The target was a DUF6303 family protein from Streptomyces, with the sequence: MNARTLTAQFSSNGGAWRLYVVVPGAPDWPAFRWESTDSVPAVAERRAVLAALGFEPLAGAEWSWTEDSQDPDDDSTPPVLIAALPVREAVPV

The starting minibinder had the sequence: GVKIKAKLRIRISKKGYMYITLQVTLKAEKDLEKLKEVRNKVYLKLKKFMKELAKELNAKSLKAYIVPQAEYEYLVIFILRIKLN

The predicted pose of the binder on its target:
Amino acid sequence: MNARTLTAQFSSNGGAWRLYVVVPGAPDWPAFRWESTDSVPAVAERRAVLAALGFEPLAGAEWSWTEDSQDPDDDSTPPVLIAALPVREAVPV
Amino acid sequence: GVKIKAKLRIRISKKGYMYITLQVTLKAEKDLEKLKEVRNKVYLKLKKFMKELAKELNAKSLKAYIVPQAEYEYLVIFILRIKLN
Repeated sequence: MNARTLTAQFSSNGGAWRLYVVVPGAPDWPAFRWESTDSVPAVAERRAVLAALGFEPLAGAEWSWTEDSQDPDDDSTPPVLIAALPVREAVPV
Repeated sequence: GVKIKAKLRIRISKKGYMYITLQVTLKAEKDLEKLKEVRNKVYLKLKKFMKELAKELNAKSLKAYIVPQAEYEYLVIFILRIKLN
């Protein structure tokens, strides 16, 4: 089994949450975007999206939360909330 | 019962902004409805407090979130951004 650890990120931009998996070397990262809403997508929804993208959380992993500017190169842009989760590919290679 | 923990993060950006982030974790063993009730009460009390703090610090923004973290765990998160002179 050659599964490597990757990072899933989950963040809001203008009230629309998205989840994507950072895959080094890939031109497009697997991603999903929720419709704009007043609430943060539930854990079960995030887990279902990860599975649909082909990933699973590492055992015992929890979402970690931090903040950054909307444009990470421009601190004057509004703050956003960002979550990260260590994941692995769900299908063995 | 409901267990409550709080974390405070402070960082200063290179362009002179201070970020003050209050993250409150609320966990329960089994009573989800009680957890949601306590979460809402904590959110409302802290929102009032954070609004007053934002005013006192002349903050440029205040953002607030209720975050489902796990089946029996919520986070209540406030982010203040303050321009430092």

All structures were computed rather than measured, so every effect on binding described here is a prediction.

The first mutant carried the swap A70L, and its predicted binding was essentially unchanged. On the binder's third strand, A70 had only grazed target V43, and the larger leucine did no more than brush target V43 and E62. The position seemed too peripheral for the added hydrophobic surface to be buried. The starting design remained the incumbent, the best design so far and the parent of the next mutant.

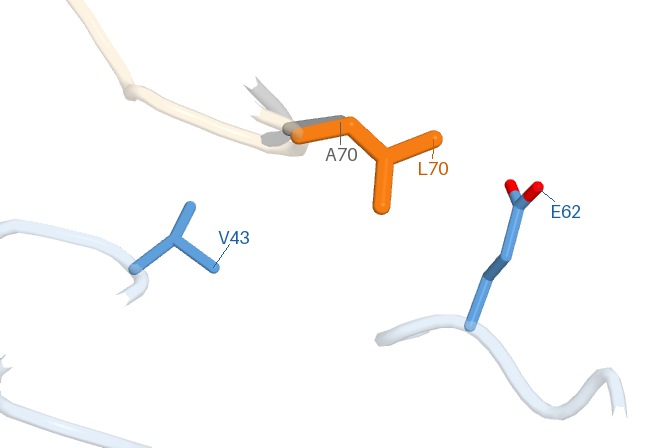
The A70L swap beside target V43 and E62, with the old side chain in gray, the new one in orange and the target's residues in blue. Throughout, dashed lines are the polar contacts of just the one model drawn; the text follows the consensus of the predictions, so the two can differ.

Combining S13G, K63E, Y65K and P68Q gave a predicted loss. On the first strand, glycine gave up the hydrogen bond and packing that S13 had made with target D75. On the third, binder E63 scarcely reached target P79, against which the lysine had rested, and binder K65 kept the tyrosine's contact with target L81 but not with W17. Binder Q68 retained a backbone hydrogen bond to target R46 while losing the proline's packing against V40 and A42. Elsewhere, the backbones of binder G16 and Y17 gained hydrogen bonds to target D75, and binder R9 lost its bond to the backbone of target W65. Thinner packing was a plausible cause, although no single swap could be blamed.

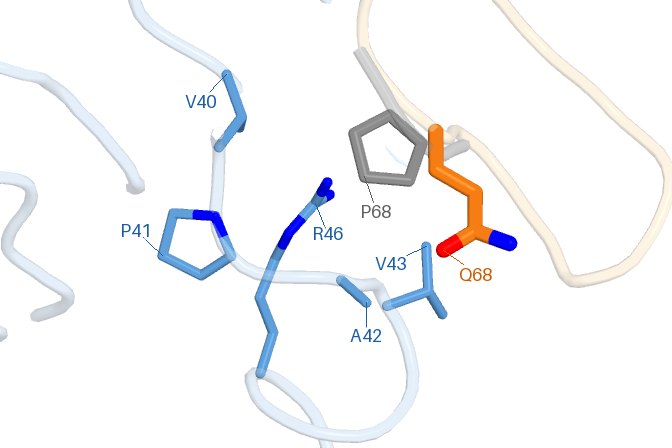
The P68Q swap, shown with target V40, P41, A42, V43 and R46.

With P68F alone, predicted affinity fell steeply. The proline had lain against V40 and A42 in a target loop while its backbone accepted a hydrogen bond from target R46. The phenylalanine mutant could not be placed reliably on the target, so its contacts were unknown. Proline is compact and restricts the backbone, and a large aromatic residue may have disturbed both the fit and the local shape of the strand.

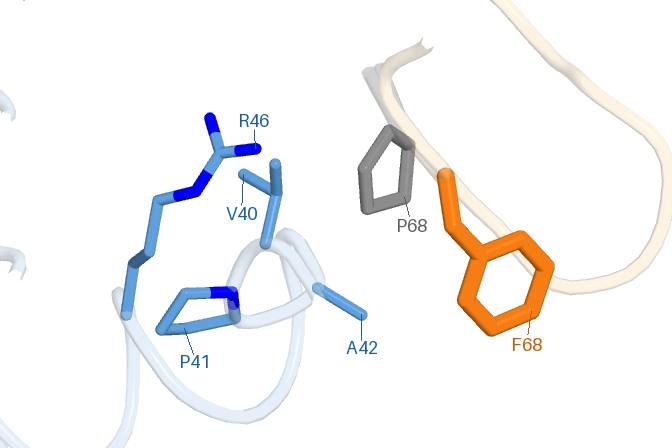
The P68F swap, shown with target V40, P41, A42 and R46.

A mutant bearing R11Y, Y65F, A70Y and L75K was predicted to bind far worse. No dependable bound arrangement emerged, leaving only the old contacts to interpret. Binder R11, on the first strand, had formed salt bridges with target E67 and D68, and binder L75, on the fourth, had leaned against target W65. Binder Y65 had covered target W17 and L81, whereas A70 had contributed little. Removing a positive charge beside acidic residues and adding one beside a tryptophan could both have been costly, but the effects could not be separated.

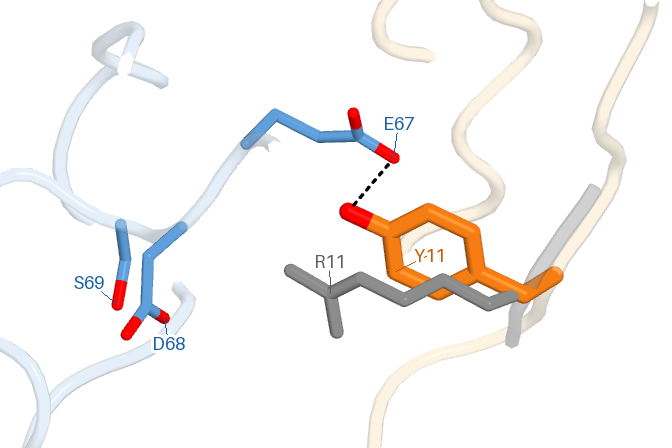
The R11Y swap, shown with target E67, D68 and S69.

The fourth-strand swap I79M weakened predicted binding. Isoleucine had packed against target P79 and L81; methionine kept P79 but exchanged L81 for target E67 and V80. The branched side chain may have fitted the nonpolar surface at L81 better than a flexible one that reached toward a charged residue.

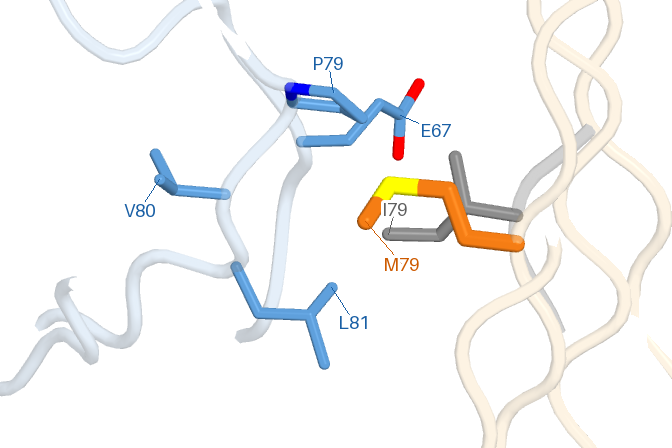
The I79M swap among target E67, P79, V80 and L81.

T21S, on the second strand, also produced a predicted loss. Serine preserved the threonine's hydrogen bond to target E67 and even packed against that residue, so the contacts did not explain the result. One possibility was that threonine's greater preference for β-strands helped to support the binder's sheet.

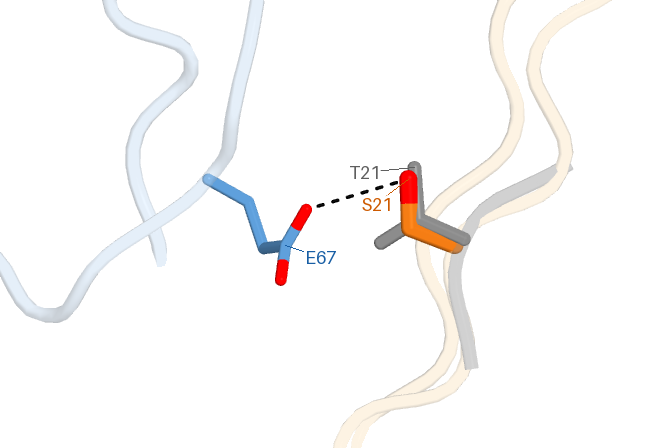
The T21S swap beside target E67.

The Q23S mutant was expected to be a weaker binder than the incumbent. Q23, further along the second strand, had only skimmed target W65, and serine made no persistent contact with the target. Binder R9 gained a hydrogen bond to target T66, but binder I77 no longer packed against target W65. The longer side chain may therefore have mattered indirectly, by supporting its neighbours around the tryptophan.

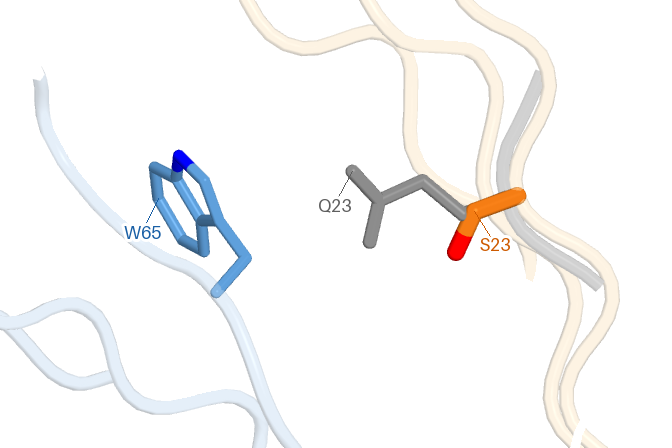
The Q23S swap beside target W65.

Predicted affinity fell with R9F, on the first strand. Arginine had made a salt bridge with target E67 and a hydrogen bond to the backbone of target W65. Phenylalanine could make neither and hardly met E67, and the hydrogen bond from binder T21 to that glutamate disappeared as well. This part of the target appeared to favor a charged hydrogen-bond donor over a nonpolar ring.

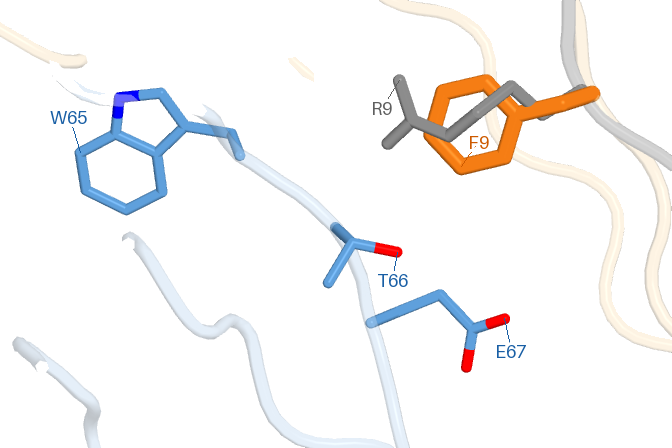
The R9F swap, shown with target W65, T66 and E67.

Y65M brought a large predicted loss. The binder's tyrosine had rested on target W17 and L81, and with methionine the complex could no longer be modelled with confidence. A broad, rigid ring probably suited that surface better than a flexible chain. The earlier mutant containing Y65K had nevertheless kept a defined placement, so the cost of losing the ring may have depended on its replacement and on the accompanying swaps.

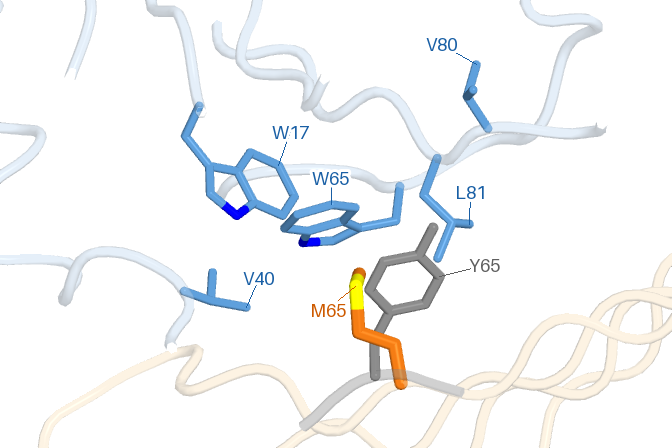
The Y65M swap, shown with target W17, V40, W65, V80 and L81.

The R81M mutant was predicted to bind better. From the fourth strand, arginine had hydrogen-bonded to the backbone of target D75, S76 and T77 and packed against P79. Methionine surrendered those bonds and lay along target T77, P78 and P79. Hydrogen bonds to an exposed loop must compete with water, so covering this proline-rich stretch with a nonpolar side chain may have been worth more. The mutant became the incumbent, and R81M was carried forward.

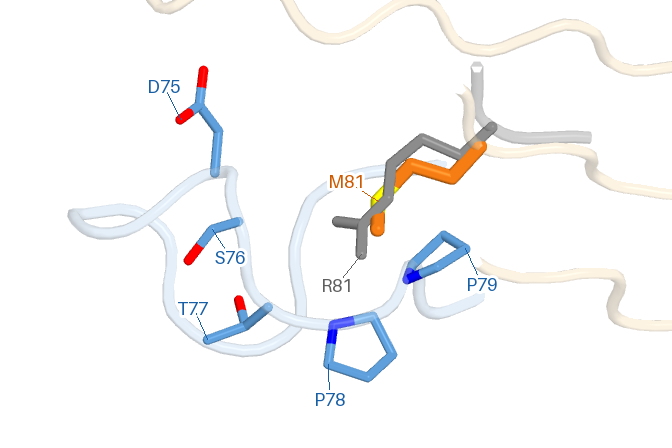
The R81M swap beside target D75, S76, T77, P78 and P79.

Adding V67M to the new incumbent made predicted binding much weaker. The third-strand valine had sat against target V40 and W65, and the mutant had no trustworthy placement. Since both side chains are hydrophobic, shape was the likelier explanation: a short, branched residue may have filled a space that could not accept a longer one.

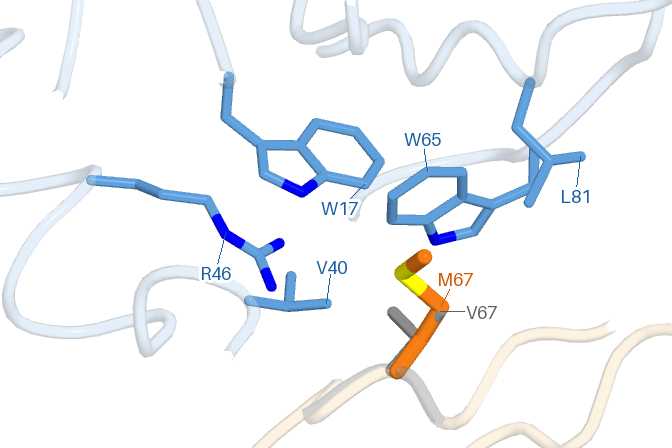
The V67M swap, shown with target W17, V40, R46, W65 and L81.

For Q69K, the outcome was a sharp fall in predicted affinity. The glutamine, also on the third strand, had hydrogen-bonded to target W65 and to the backbone of target W63. How the lysine mutant would sit on the target was left uncertain. An amide can both donate and accept hydrogen bonds, whereas the lysine side chain can only donate, and its charge may also have been unwelcome near target R46.

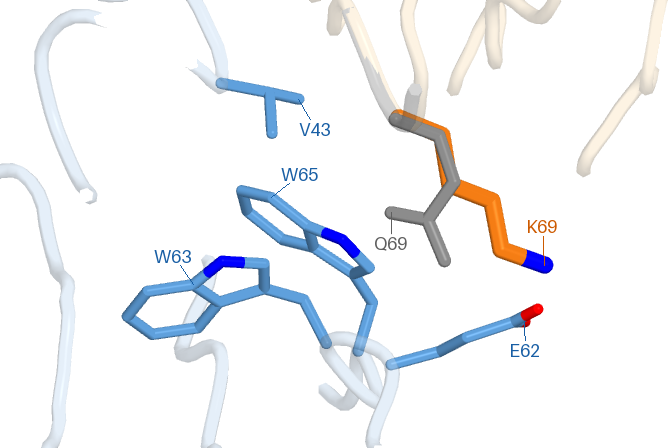
The Q69K swap, shown with target V43, E62, W63 and W65.

The third-strand swap I66M yielded a predicted gain. Isoleucine and methionine each made only glancing contact with target V40, so the contacts offered no explanation for the improvement. The mutant became the incumbent, which now carried I66M and R81M.

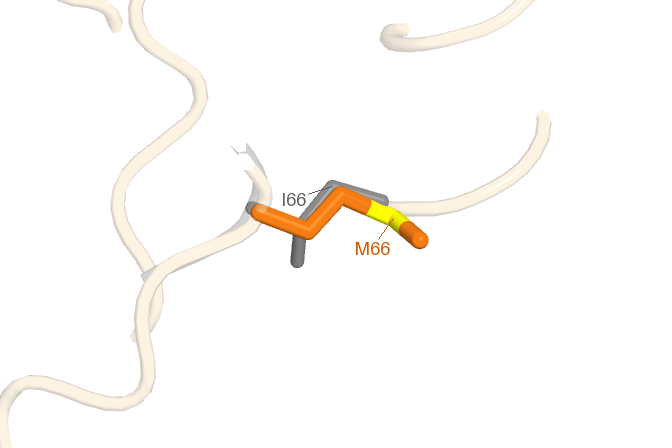
The I66M swap, with no target residue near enough to be drawn.

With R11L, the design was expected to be a far weaker binder. Arginine had formed salt bridges with target E67 and D68 and a hydrogen bond to the E67 backbone, whereas leucine only just reached E67. Binder Y19 gained a hydrogen bond to target S69, and packing against target E67 appeared at binder T21 and vanished at I79. These rearrangements evidently did not compensate, which suggested that the acidic target strand needed a long, positively charged partner here.

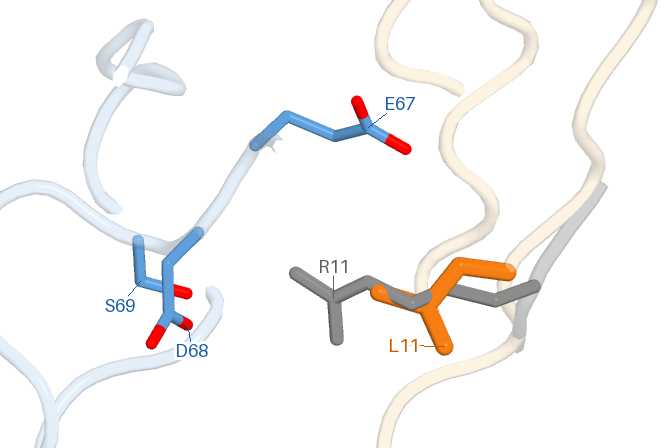
The R11L swap, shown with target E67, D68 and S69.

When S13R, K14R, Y19F and L75M were introduced together, predicted affinity rose. Binder R13 lost the serine's hydrogen bond to target D75 but still packed there, and it reached further to form a salt bridge with target D68 and a hydrogen bond with S69. Binder K14 had been in only marginal contact with target D75 in the incumbent. Its replacement, R14, engaged that aspartate through a salt bridge, packing and a hydrogen bond from its own backbone, and also bonded to the backbone of target P72.

On the second strand, binder F19 gave up the tyrosine's hydrogen bond to the backbone of target D75 and settled against target E67, D68, S69 and P79. Binder M75 rested on target W65, as leucine had. Binder T21, K63 and M81 gained packing against target E67, P79 and S76, respectively, while binder K15 lost its packing against target D75. Better pairing of arginines with acidic residues was a reasonable interpretation, but none of the swaps was tested alone. All four passed into the new incumbent.

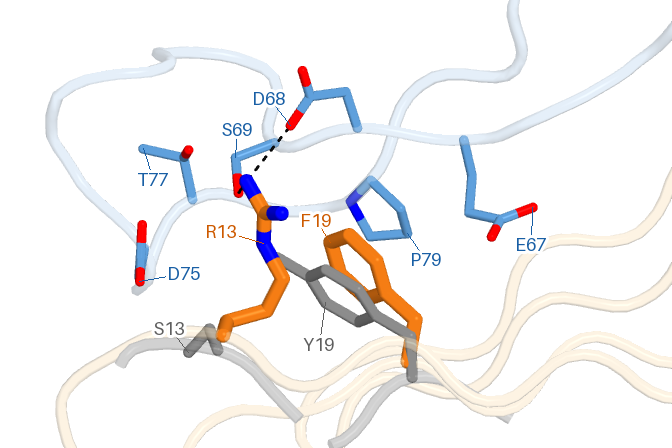
The Y19F and S13R swaps, shown with target E67, D68, S69, D75, T77 and P79.

The Q69E mutant was predicted to bind worse than this incumbent. Glutamate kept a hydrogen bond to target W65, packed against target V43 and W65, and formed a salt bridge with target R46. However, it lacked the glutamine's bond to the backbone of target W63. Binder P68 also lost its backbone bond to target R46, and binder M81 its packing against target S76. Together with Q69K, this suggested that a neutral amide, able to donate and accept, served better than either charge, even one that made a salt bridge.

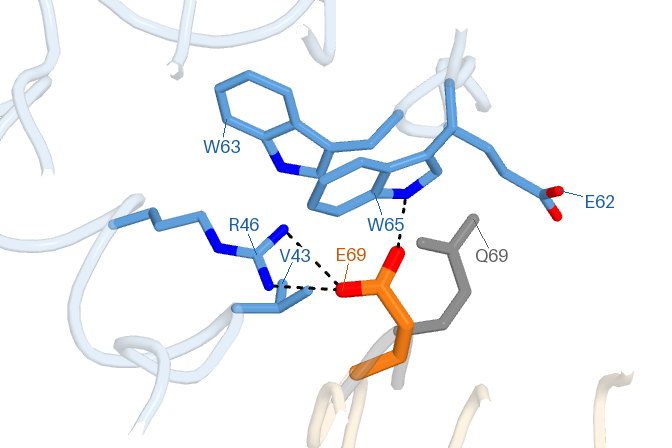
The Q69E swap, shown with target V43, R46, E62, W63 and W65.

Q23R left predicted affinity about level. Where glutamine had merely brushed target W65, arginine hydrogen-bonded to its backbone, but binder R11 ceased to pack against target E67. The changes may have offset each other. The position thus tolerated a longer side chain better than it had the short serine, and the incumbent was retained with Q23.

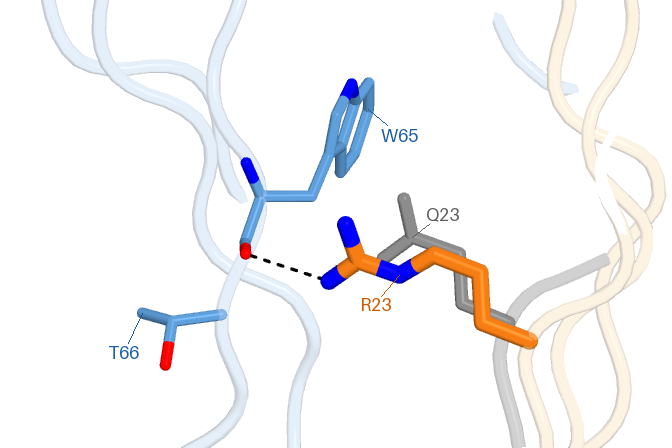
The Q23R swap beside target W65 and T66.

P68I resulted in a large predicted loss. Isoleucine still met target A42, but the proline's packing against target V40 and its backbone hydrogen bond to target R46 were both gone. Further away, binder M81 stopped packing against target T77. As with phenylalanine, hydrophobicity was no substitute for proline, whose ring probably set the geometry of this part of the strand.

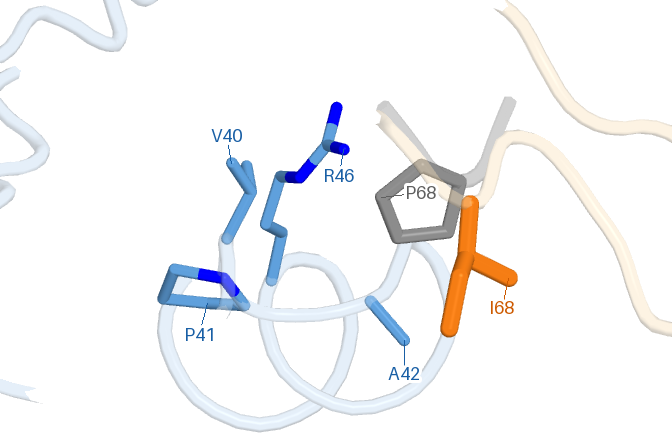
The P68I swap, shown with target V40, P41, A42 and R46.

The best design overall carried S13R, K14R, Y19F, I66M, L75M and R81M. It was predicted to bind far better than the starting design, and its interface was modelled with confidence.

Its sequence was: GVKIKAKLRIRIRRKGYMFITLQVTLKAEKDLEKLKEVRNKVYLKLKKFMKELAKELNAKSLKAYMVPQAEYEYMVIFILMIKLN

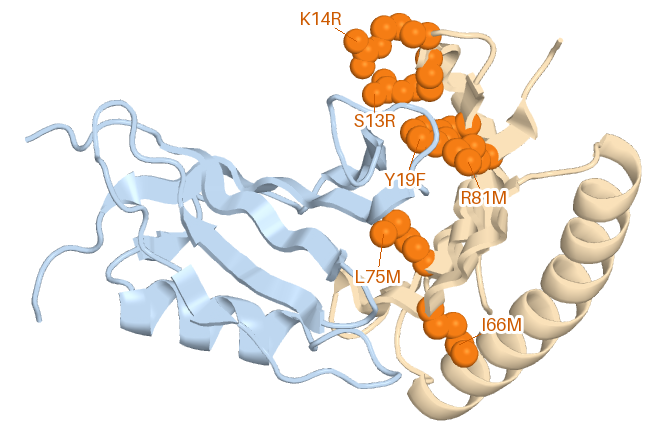
The whole final complex, with the target in pale blue, the binder in pale orange and the side chains that differ from the start as orange spheres.

Taken together, the predictions favored a binder whose strands fitted closely against the target's nonpolar surface and offered positive charge to its acidic stretch. The third strand was especially sensitive. It did best with tyrosine at binder position 65 over target W17 and L81, a compact valine at 67 against target V40 and W65, proline at 68 beside target V40, A42 and R46, and a neutral glutamine at 69 bonding to target W63 and W65. Methionine was preferred to isoleucine at binder position 66, for no reason evident in the contacts.

Opposite target E67, D68 and D75, the predictions favored arginine at binder positions 9 and 11 and threonine at 21. In the final complex, binder R9 held a salt bridge with target E67, while binder R11 hydrogen-bonded to target T66 and the E67 backbone. Binder R13, R14, F19 and M75 were supported only as a group. The target's surface from T77 to L81 was best met by nonpolar side chains, with isoleucine at binder position 79 and methionine at 81. The changes to avoid, according to the predictions, were hydrophobic replacements for binder R9 or R11, methionine at 65, 67 or 79, serine at 21 or 23, a charge at 69, and removal of the proline at 68.